# Mutating a minibinder against a DUF4298 protein

The target was a DUF4298 domain-containing protein from Porphyromonadaceae.

Target sequence: MDEGRIARVREMEDALNRWVDLGNRGEALLEAMTADVQSLERLITYYSSPQWQRDYEDSNRGLFPEDLPQGVLSEDAVFDLLTQLHGLVEIVQTLDHRLEQIH

Starting binder sequence: QSWSELTKEERKAIGVDAIEFLSKALADHYQIKKDFLEDNPGLDDKRRKKTEKFMDRILKEMEKIRKRIEKARQ

Co-folded model of the target and the binder:
């Protein structure tokens, strides 16, 4: 058994272990997102409603309790999340394309 | 049905549906800002320009989504 064959097997085992680990972690992440999709739908419905604009104005006037976290009432927070989710879809589709190119 | 049983076209269609939902949310929020500006013609210039700049960011993101959908349908 030559050292080149042993090195090849070691390299392939390492690649396998890395990709099994990535696969397991990716699956767990996607399952967690799917399990909580209803909270995203409620958030987006709120952001897309006149109520959000009314709350945004009231937040700017200091009408909510000082210790209430109000990041959701910034212009950017939900918008940035939506752009992040759009980018995530593109990353997944790029990975899918790259995997289909493997012969 | 597992993802491995889906065709390439079926996986693309699922991706298109997901980003169409995001585009609708952006369009709805754009309309909220448009209505706000129409309801407040006396809004001071700094606030009006800030709001219009944010509306332009919304339109740019919606255009990115539109181009993505067009590419997926080719």
């Amino acid at each position: 058994m030559d050292e080149g064959r042993i090195a090849r097997v070691r390299e392939m085992e390492d690649a396998l272990n890395r990709w099994v680990d990535l696969g397991n972690r990716g699956e767990a992440l996607l399952e967690a997102m799917t399990a909580d999709v209803q909270s995203l739908e409620r958030l987006i419905t709120y952001y897309s409603s006149p109520q959000w604009q009314r709350d945004y104005e009231d937040s700017n006037r200091g009408l909510f309790p000082e210790d209430l976290p109000q990041g959701v009432l910034s212009e950017d927070a939900v918008f940035d999340l939506l752009t992040q989710l759009h980018g995530l879809v593109e990353i997944v589709q790029t990975l899918d394309h790259r995997l289909e190119q493997i012969h | 049905q597992s993802w491995s049983e889906l065709t390439k076209e079926e996986r693309k269609a699922i991706g298109v549906d997901a980003i169409e939902f995001l585009s609708k949310a952006l369009a709805d929020h754009y309309q909220i800002k448009k209505d706000f500006l129409e309801d407040n013609p006396g809004l001071d210039d700094k606030r009006r320009k800030k709001t219009e700049k944010f509306m332009d960011r919304i339109l740019k993101e919606m255009e990115k989504i539109r181009k993505r959908i067009e590419k997926a349908r080719q």

All structures and binding effects described here were computed, not measured.

## 1. Alanine 25 to glutamate

Mutating the binder's alanine 25 to glutamate was predicted to impair binding. Ala25, on helix 1, grazed the target's Ile44, Ser48 and Leu82. The variant could not be placed reliably on the target, but a long, charged side chain probably had too little room there. The starting sequence remained the working design.

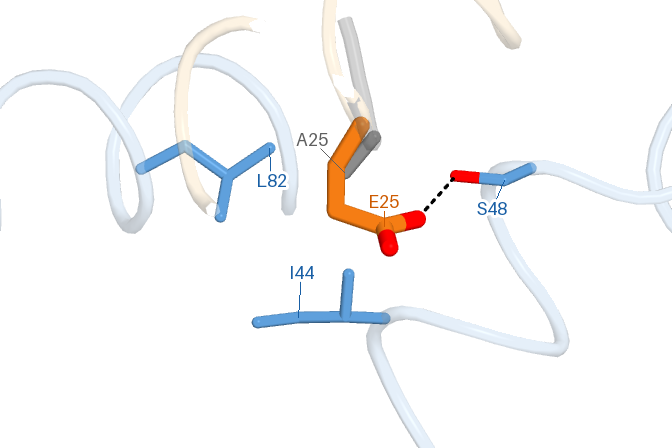
Alanine 25 (gray, the old side chain) to glutamate (orange, the new one), with target residues Ile44, Ser48 and Leu82 in blue. The close-ups each come from a single predicted structure, whose polar contacts are dashed; the text follows the consensus of the predictions, so the two can differ.

## 2. Phenylalanine 54 to tryptophan, arginine 68 to glutamate

Changing phenylalanine 54 to tryptophan and arginine 68 to glutamate, both on helix 2, left predicted binding about the same. Trp54 still lay against the target's Glu75 and Phe79 and also reached Asp76. Arg68 had touched the target's Glu90 and hydrogen-bonded to Gln93, whereas Glu68 bonded to His86 and brought a like charge near Glu90. Gains and losses may have cancelled, and neither mutation was kept.

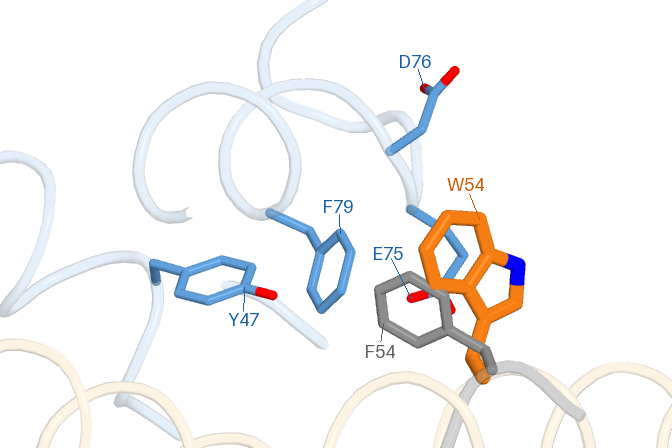
Phenylalanine 54 to tryptophan, with the target's Tyr47, Glu75, Asp76 and Phe79.

## 3. Isoleucine 32 to glutamine

Replacing isoleucine 32 with glutamine impaired predicted binding. On helix 1, Ile32 rested against the target's Ser48 and Ser49. Glutamine still touched Ser48 and hydrogen-bonded to the backbone of Ser49, but that bond may not have repaid the cost of pulling an amide out of water. Isoleucine stayed.

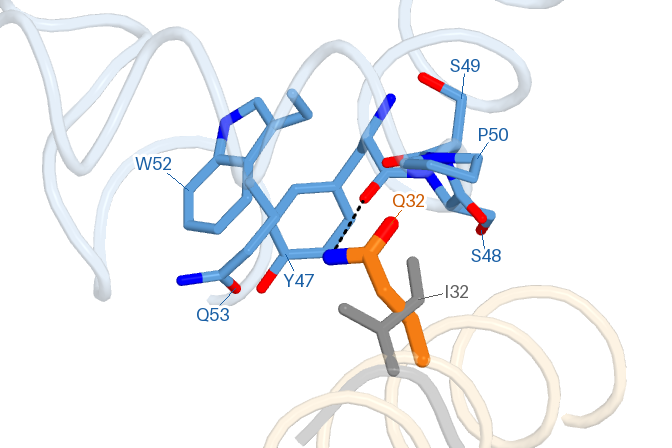
Isoleucine 32 to glutamine, near target residues including Ser48, Ser49 and Pro50.

## 4. Arginine 57 to alanine

Trimming arginine 57 to alanine made little difference to predicted binding. This helix 2 arginine had formed salt bridges with the target's Asp76 and Asp80 and leaned on Phe79, which alanine only brushed. Exposed salt bridges compete with water, which may explain why these were dispensable. The working design was unchanged.

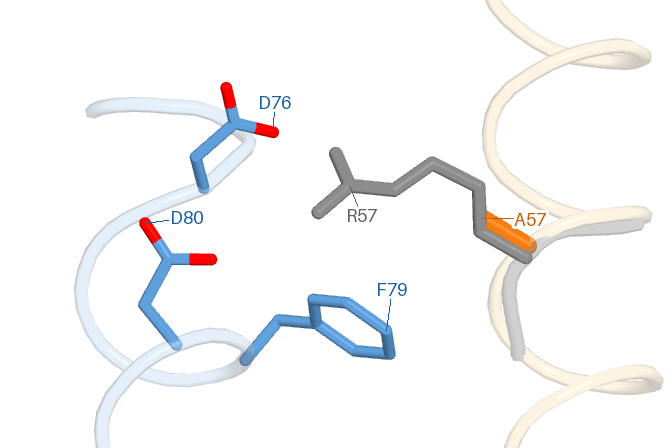
Arginine 57 to alanine, with the target's Asp76, Phe79 and Asp80.

## 5. Lysine 33 to serine

Lysine 33 to serine, on helix 1, was predicted to be roughly neutral. Lysine touched the target's Trp52, hydrogen-bonded to Gln53 and formed a salt bridge with Glu75, while serine made no lasting contact. The binder's Lys50 now met Glu75, perhaps offsetting the loss. The mutation was not carried forward.

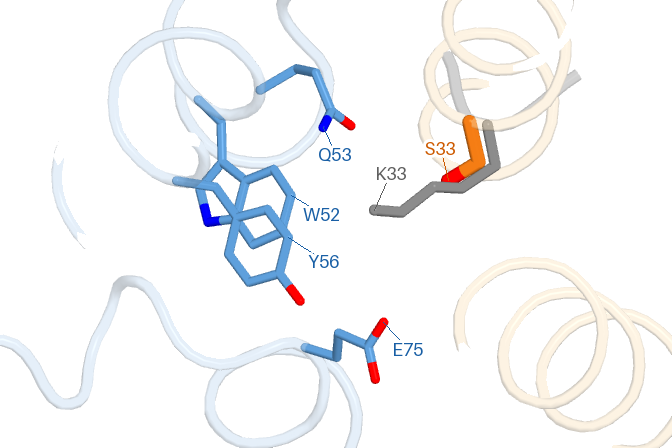
Lysine 33 to serine, with the target's Trp52, Gln53, Tyr56 and Glu75.

## 6. Histidine 29 to tryptophan

Mutating histidine 29 to tryptophan was predicted to impair binding severely. From helix 1, His29 nestled against the target's Tyr47 and Trp52 and hydrogen-bonded to the Tyr47 backbone. No trustworthy arrangement emerged for the variant, so the cause is uncertain, but the larger ring probably could not fit and preserve that bond. Histidine was retained.

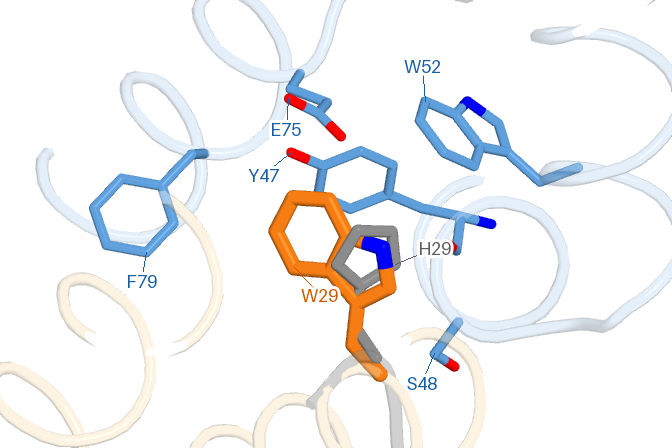
Histidine 29 to tryptophan, among target residues including Tyr47, Ser48 and Trp52.

## 7. Phenylalanine 54 to aspartate

With phenylalanine 54 changed to aspartate, predicted binding held about level. The contact with the target's Phe79 disappeared, a negative charge sat beside Glu75, and the binder's Arg57 lost its salt bridge to Asp80. These changes looked unfavorable and did not explain the neutral result. Phe54 remained in the working design.

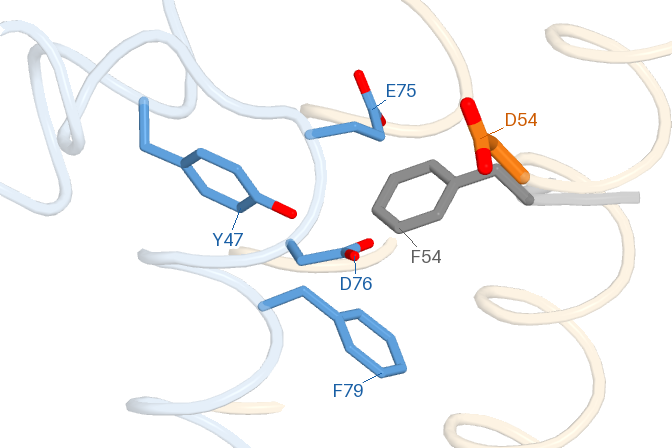
Phenylalanine 54 to aspartate, with the target's Tyr47, Glu75, Asp76 and Phe79.

## 8. Phenylalanine 36 to histidine, isoleucine 65 to glutamine

Together, phenylalanine 36 to histidine and isoleucine 65 to glutamine had no clear effect on predicted binding. On helix 1, Phe36 had covered the target's Gln53 and Glu57; histidine kept the first contact and hydrogen-bonded to Glu57, which lost its salt bridge with the binder's Arg47. On helix 2, Gln65 touched the target's His86 as isoleucine had. Both sites seemed to accept polar groups, but the pair was not kept.

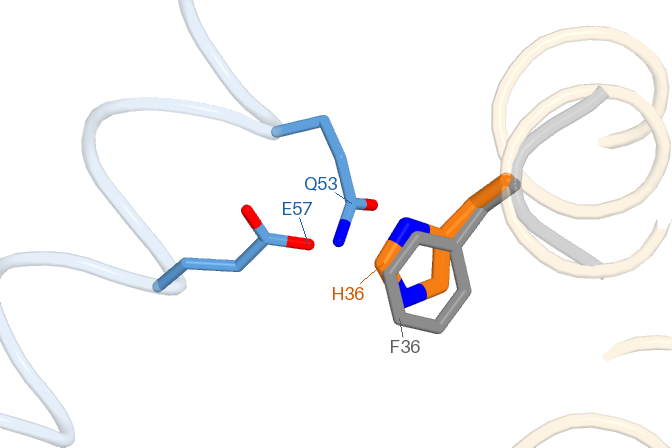
Phenylalanine 36 to histidine, with the target's Gln53 and Glu57.

## 9. Phenylalanine 54 to tyrosine

Changing phenylalanine 54 to tyrosine was predicted to impair binding, and the variant was dropped. The ring still met the target's Glu75 and Phe79, and it added hydrogen bonds to Tyr47 and the Glu75 backbone. Since tryptophan (in a double mutant) and aspartate had been tolerated, neither size nor polarity alone accounted for the loss. Burying a hydroxyl at that exact spot may have cost more than its bonds returned.

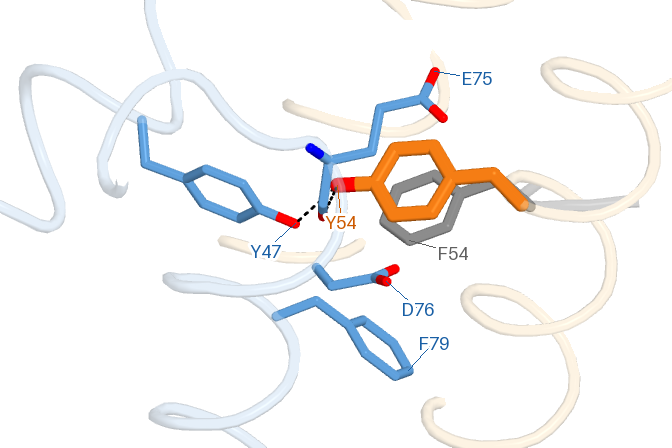
Phenylalanine 54 to tyrosine, with the target's Tyr47, Glu75, Asp76 and Phe79.

## 10. Phenylalanine 36 to tryptophan

Predicted binding hardly moved when phenylalanine 36 became tryptophan. The bigger ring kept the contacts with the target's Gln53 and Glu57 and added a hydrogen bond to Glu57. These flexible, polar neighbors apparently offered little reward for extra ring surface, and Phe36 stayed.

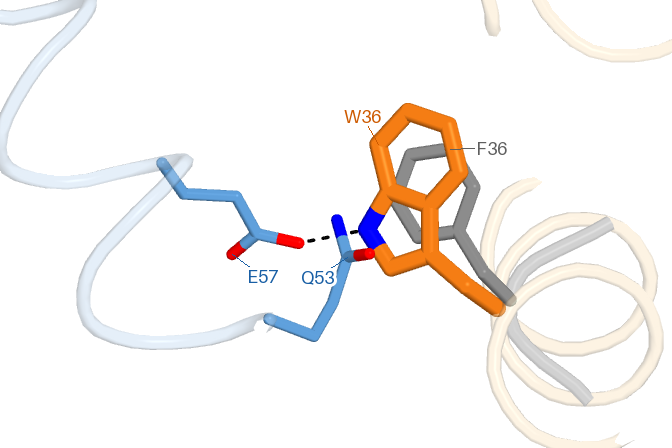
Phenylalanine 36 to tryptophan, with the target's Gln53 and Glu57.

## 11. Phenylalanine 21 to isoleucine, phenylalanine 36 to asparagine

A variant combining phenylalanine 21 to isoleucine with phenylalanine 36 to asparagine was predicted to bind much like the working design. On helix 1, Ile21 lost the contact that Phe21 had made with the target's Ile44. Asn36 behaved like the earlier histidine, touching the target's Gln53 and hydrogen-bonding to Glu57 while the binder's Arg47 lost its salt bridge. Neither ring appeared essential, though both were retained.

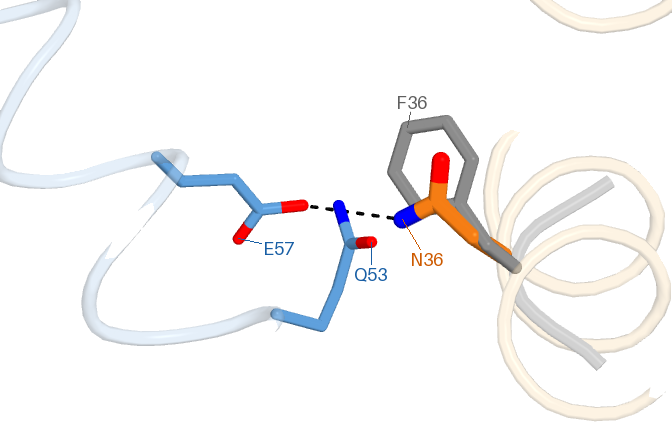
Phenylalanine 36 to asparagine, with the target's Gln53 and Glu57.

## 12. Isoleucine 58 to valine

Shortening isoleucine 58 to valine left predicted binding essentially unchanged. Both side chains reached from helix 2 to the target's Phe79, suggesting that the smaller hydrophobic group was enough for this contact. The working design kept isoleucine.

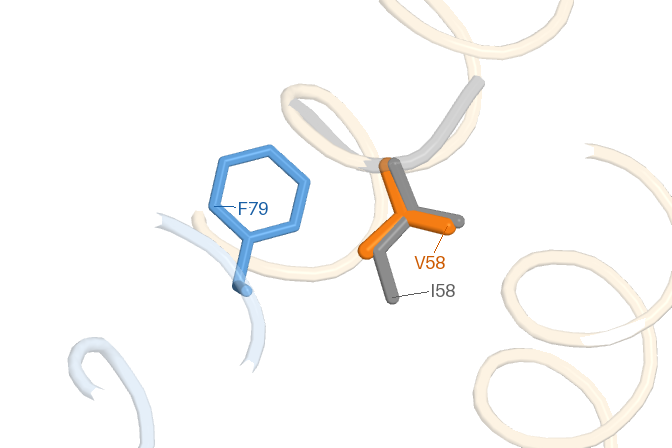
Isoleucine 58 to valine, with the target's Phe79.

## 13. Lysine 33 to phenylalanine

Lysine 33 to phenylalanine impaired binding in the predictions and was set aside. The ring touched the target's Trp52 and Gln53 but lacked lysine's hydrogen bond to Gln53 and salt bridge to Glu75. Serine had given up those same bonds without harm, so the likelier problem was a rigid, bulky, nonpolar group in partly polar surroundings.

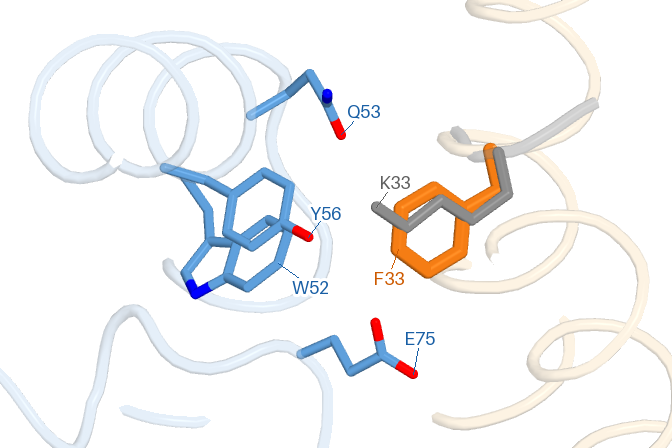
Lysine 33 to phenylalanine, with the target's Trp52, Gln53, Tyr56 and Glu75.

## 14. Isoleucine 65 to asparagine

No appreciable change in binding was predicted for isoleucine 65 to asparagine. Asn65 preserved the contact with the target's His86 and added a hydrogen bond to it, while the binder's Glu61 lost its own bond to that histidine. One partner seems simply to have replaced another, and the mutation was not adopted.

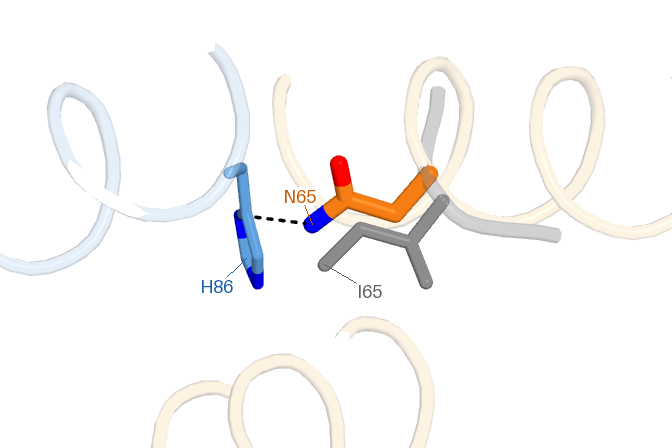
Isoleucine 65 to asparagine, with the target's His86.

## 15. Alanine 25 to glycine, alanine 72 to isoleucine

Changing alanine 25 to glycine and alanine 72 to isoleucine was predicted to improve binding. Where Ala25 had made only glancing contacts, the Gly25 backbone hydrogen-bonded to the target's Ser48, and the binder's Phe21 gained a contact with Glu41. Near the end of helix 2, Ile72 lightly touched the target's Gln93, where alanine had made no stable contact.

Losing a methyl group may have let helix 1 settle closer, which would fit the earlier glutamate result. Neither mutation was tested alone, however, so the credit belongs to the pair. Both entered the working design.

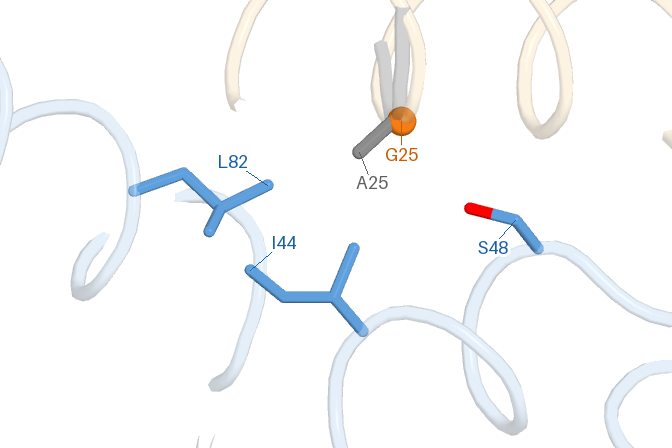
Alanine 25 to glycine, with the target's Ile44, Ser48 and Leu82.

## 16. Isoleucine 19 to leucine

Mutating isoleucine 19 to leucine improved predicted binding further, and leucine was carried forward. Both residues lay on helix 1 against the target's His86 and Val89, so the contacts did not explain the gain. Leucine branches farther from the backbone and generally suits helices better, and either property could have helped.

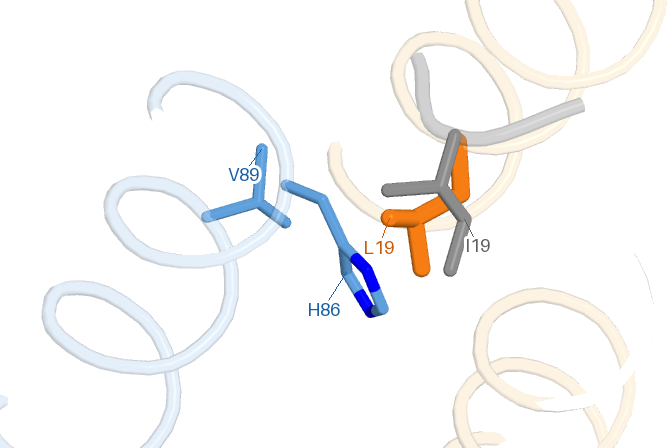
Isoleucine 19 to leucine, with the target's His86 and Val89.

## 17. Arginine 68 to serine

Arginine 68 to serine was predicted to improve binding and was kept. In the working design, Arg68 had only rested against the target's Glu90. Serine held that contact and hydrogen-bonded to both His86 and Glu90, while the binder's Arg11 gained a backbone hydrogen bond to the target's Gln93. A short, neutral side chain may have made its bonds with little loss of freedom, and without the repulsion that glutamate likely brought in variant 2.

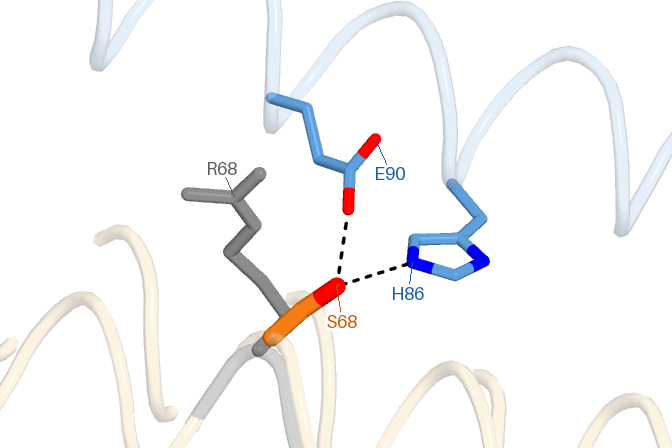
Arginine 68 to serine, with the target's His86 and Glu90.

## The final design

Variant 17 was the best of the series, with predicted binding far better than that of the start. It differed by Leu19, Gly25, Ser68 and Ile72, and its interface was modelled with confidence.

Final binder sequence: QSWSELTKEERKAIGVDALEFLSKGLADHYQIKKDFLEDNPGLDDKRRKKTEKFMDRILKEMEKIRKSIEKIRQ

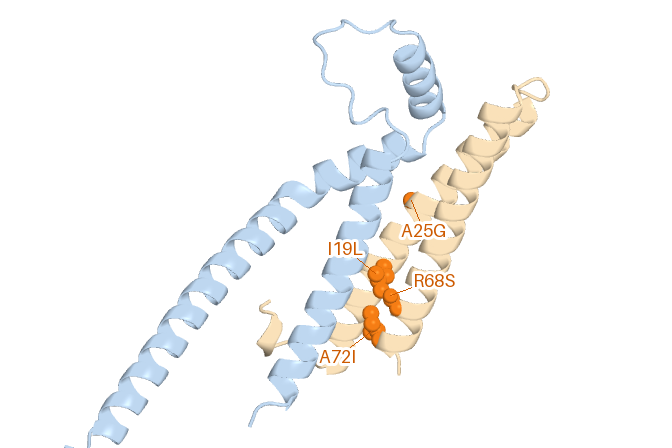
The final complex, with the target in pale blue, the binder in pale orange and side chains that differ from the start as orange spheres.

## What this target wants from a binder

The predictions favored a close fit of helix 1 against the target's Tyr47 to Trp52. On the binder, that meant histidine at 29, a hydrophobic isoleucine at 32 and a tiny residue at 25, where glycine did best when paired with Ile72. Around the target's His86, Val89 and Glu90, they favored leucine at binder position 19 and a small, neutral hydrogen-bonding side chain at 68.

Between those regions, the binder's Leu22, Leu26 and Ile58 covered the target's hydrophobic Phe79, Leu82 and Leu85. The binder's Glu61 bonded to His86, and its Arg11 paired with Asp96 and Glu100. Of these positions only 58 was varied, and it accepted valine, so the importance of the others rests on the modelled structure. Binder positions 21, 36, 57 and 65 tolerated the substitutions tried.

The predictions argued most strongly against tryptophan at 29, and also against glutamate at 25, glutamine at 32, phenylalanine at 33 and tyrosine at 54. Added hydrogen bonds accompanied gains, losses and ties alike, so a side chain's fit to its site seemed a better guide than the promise of another bond.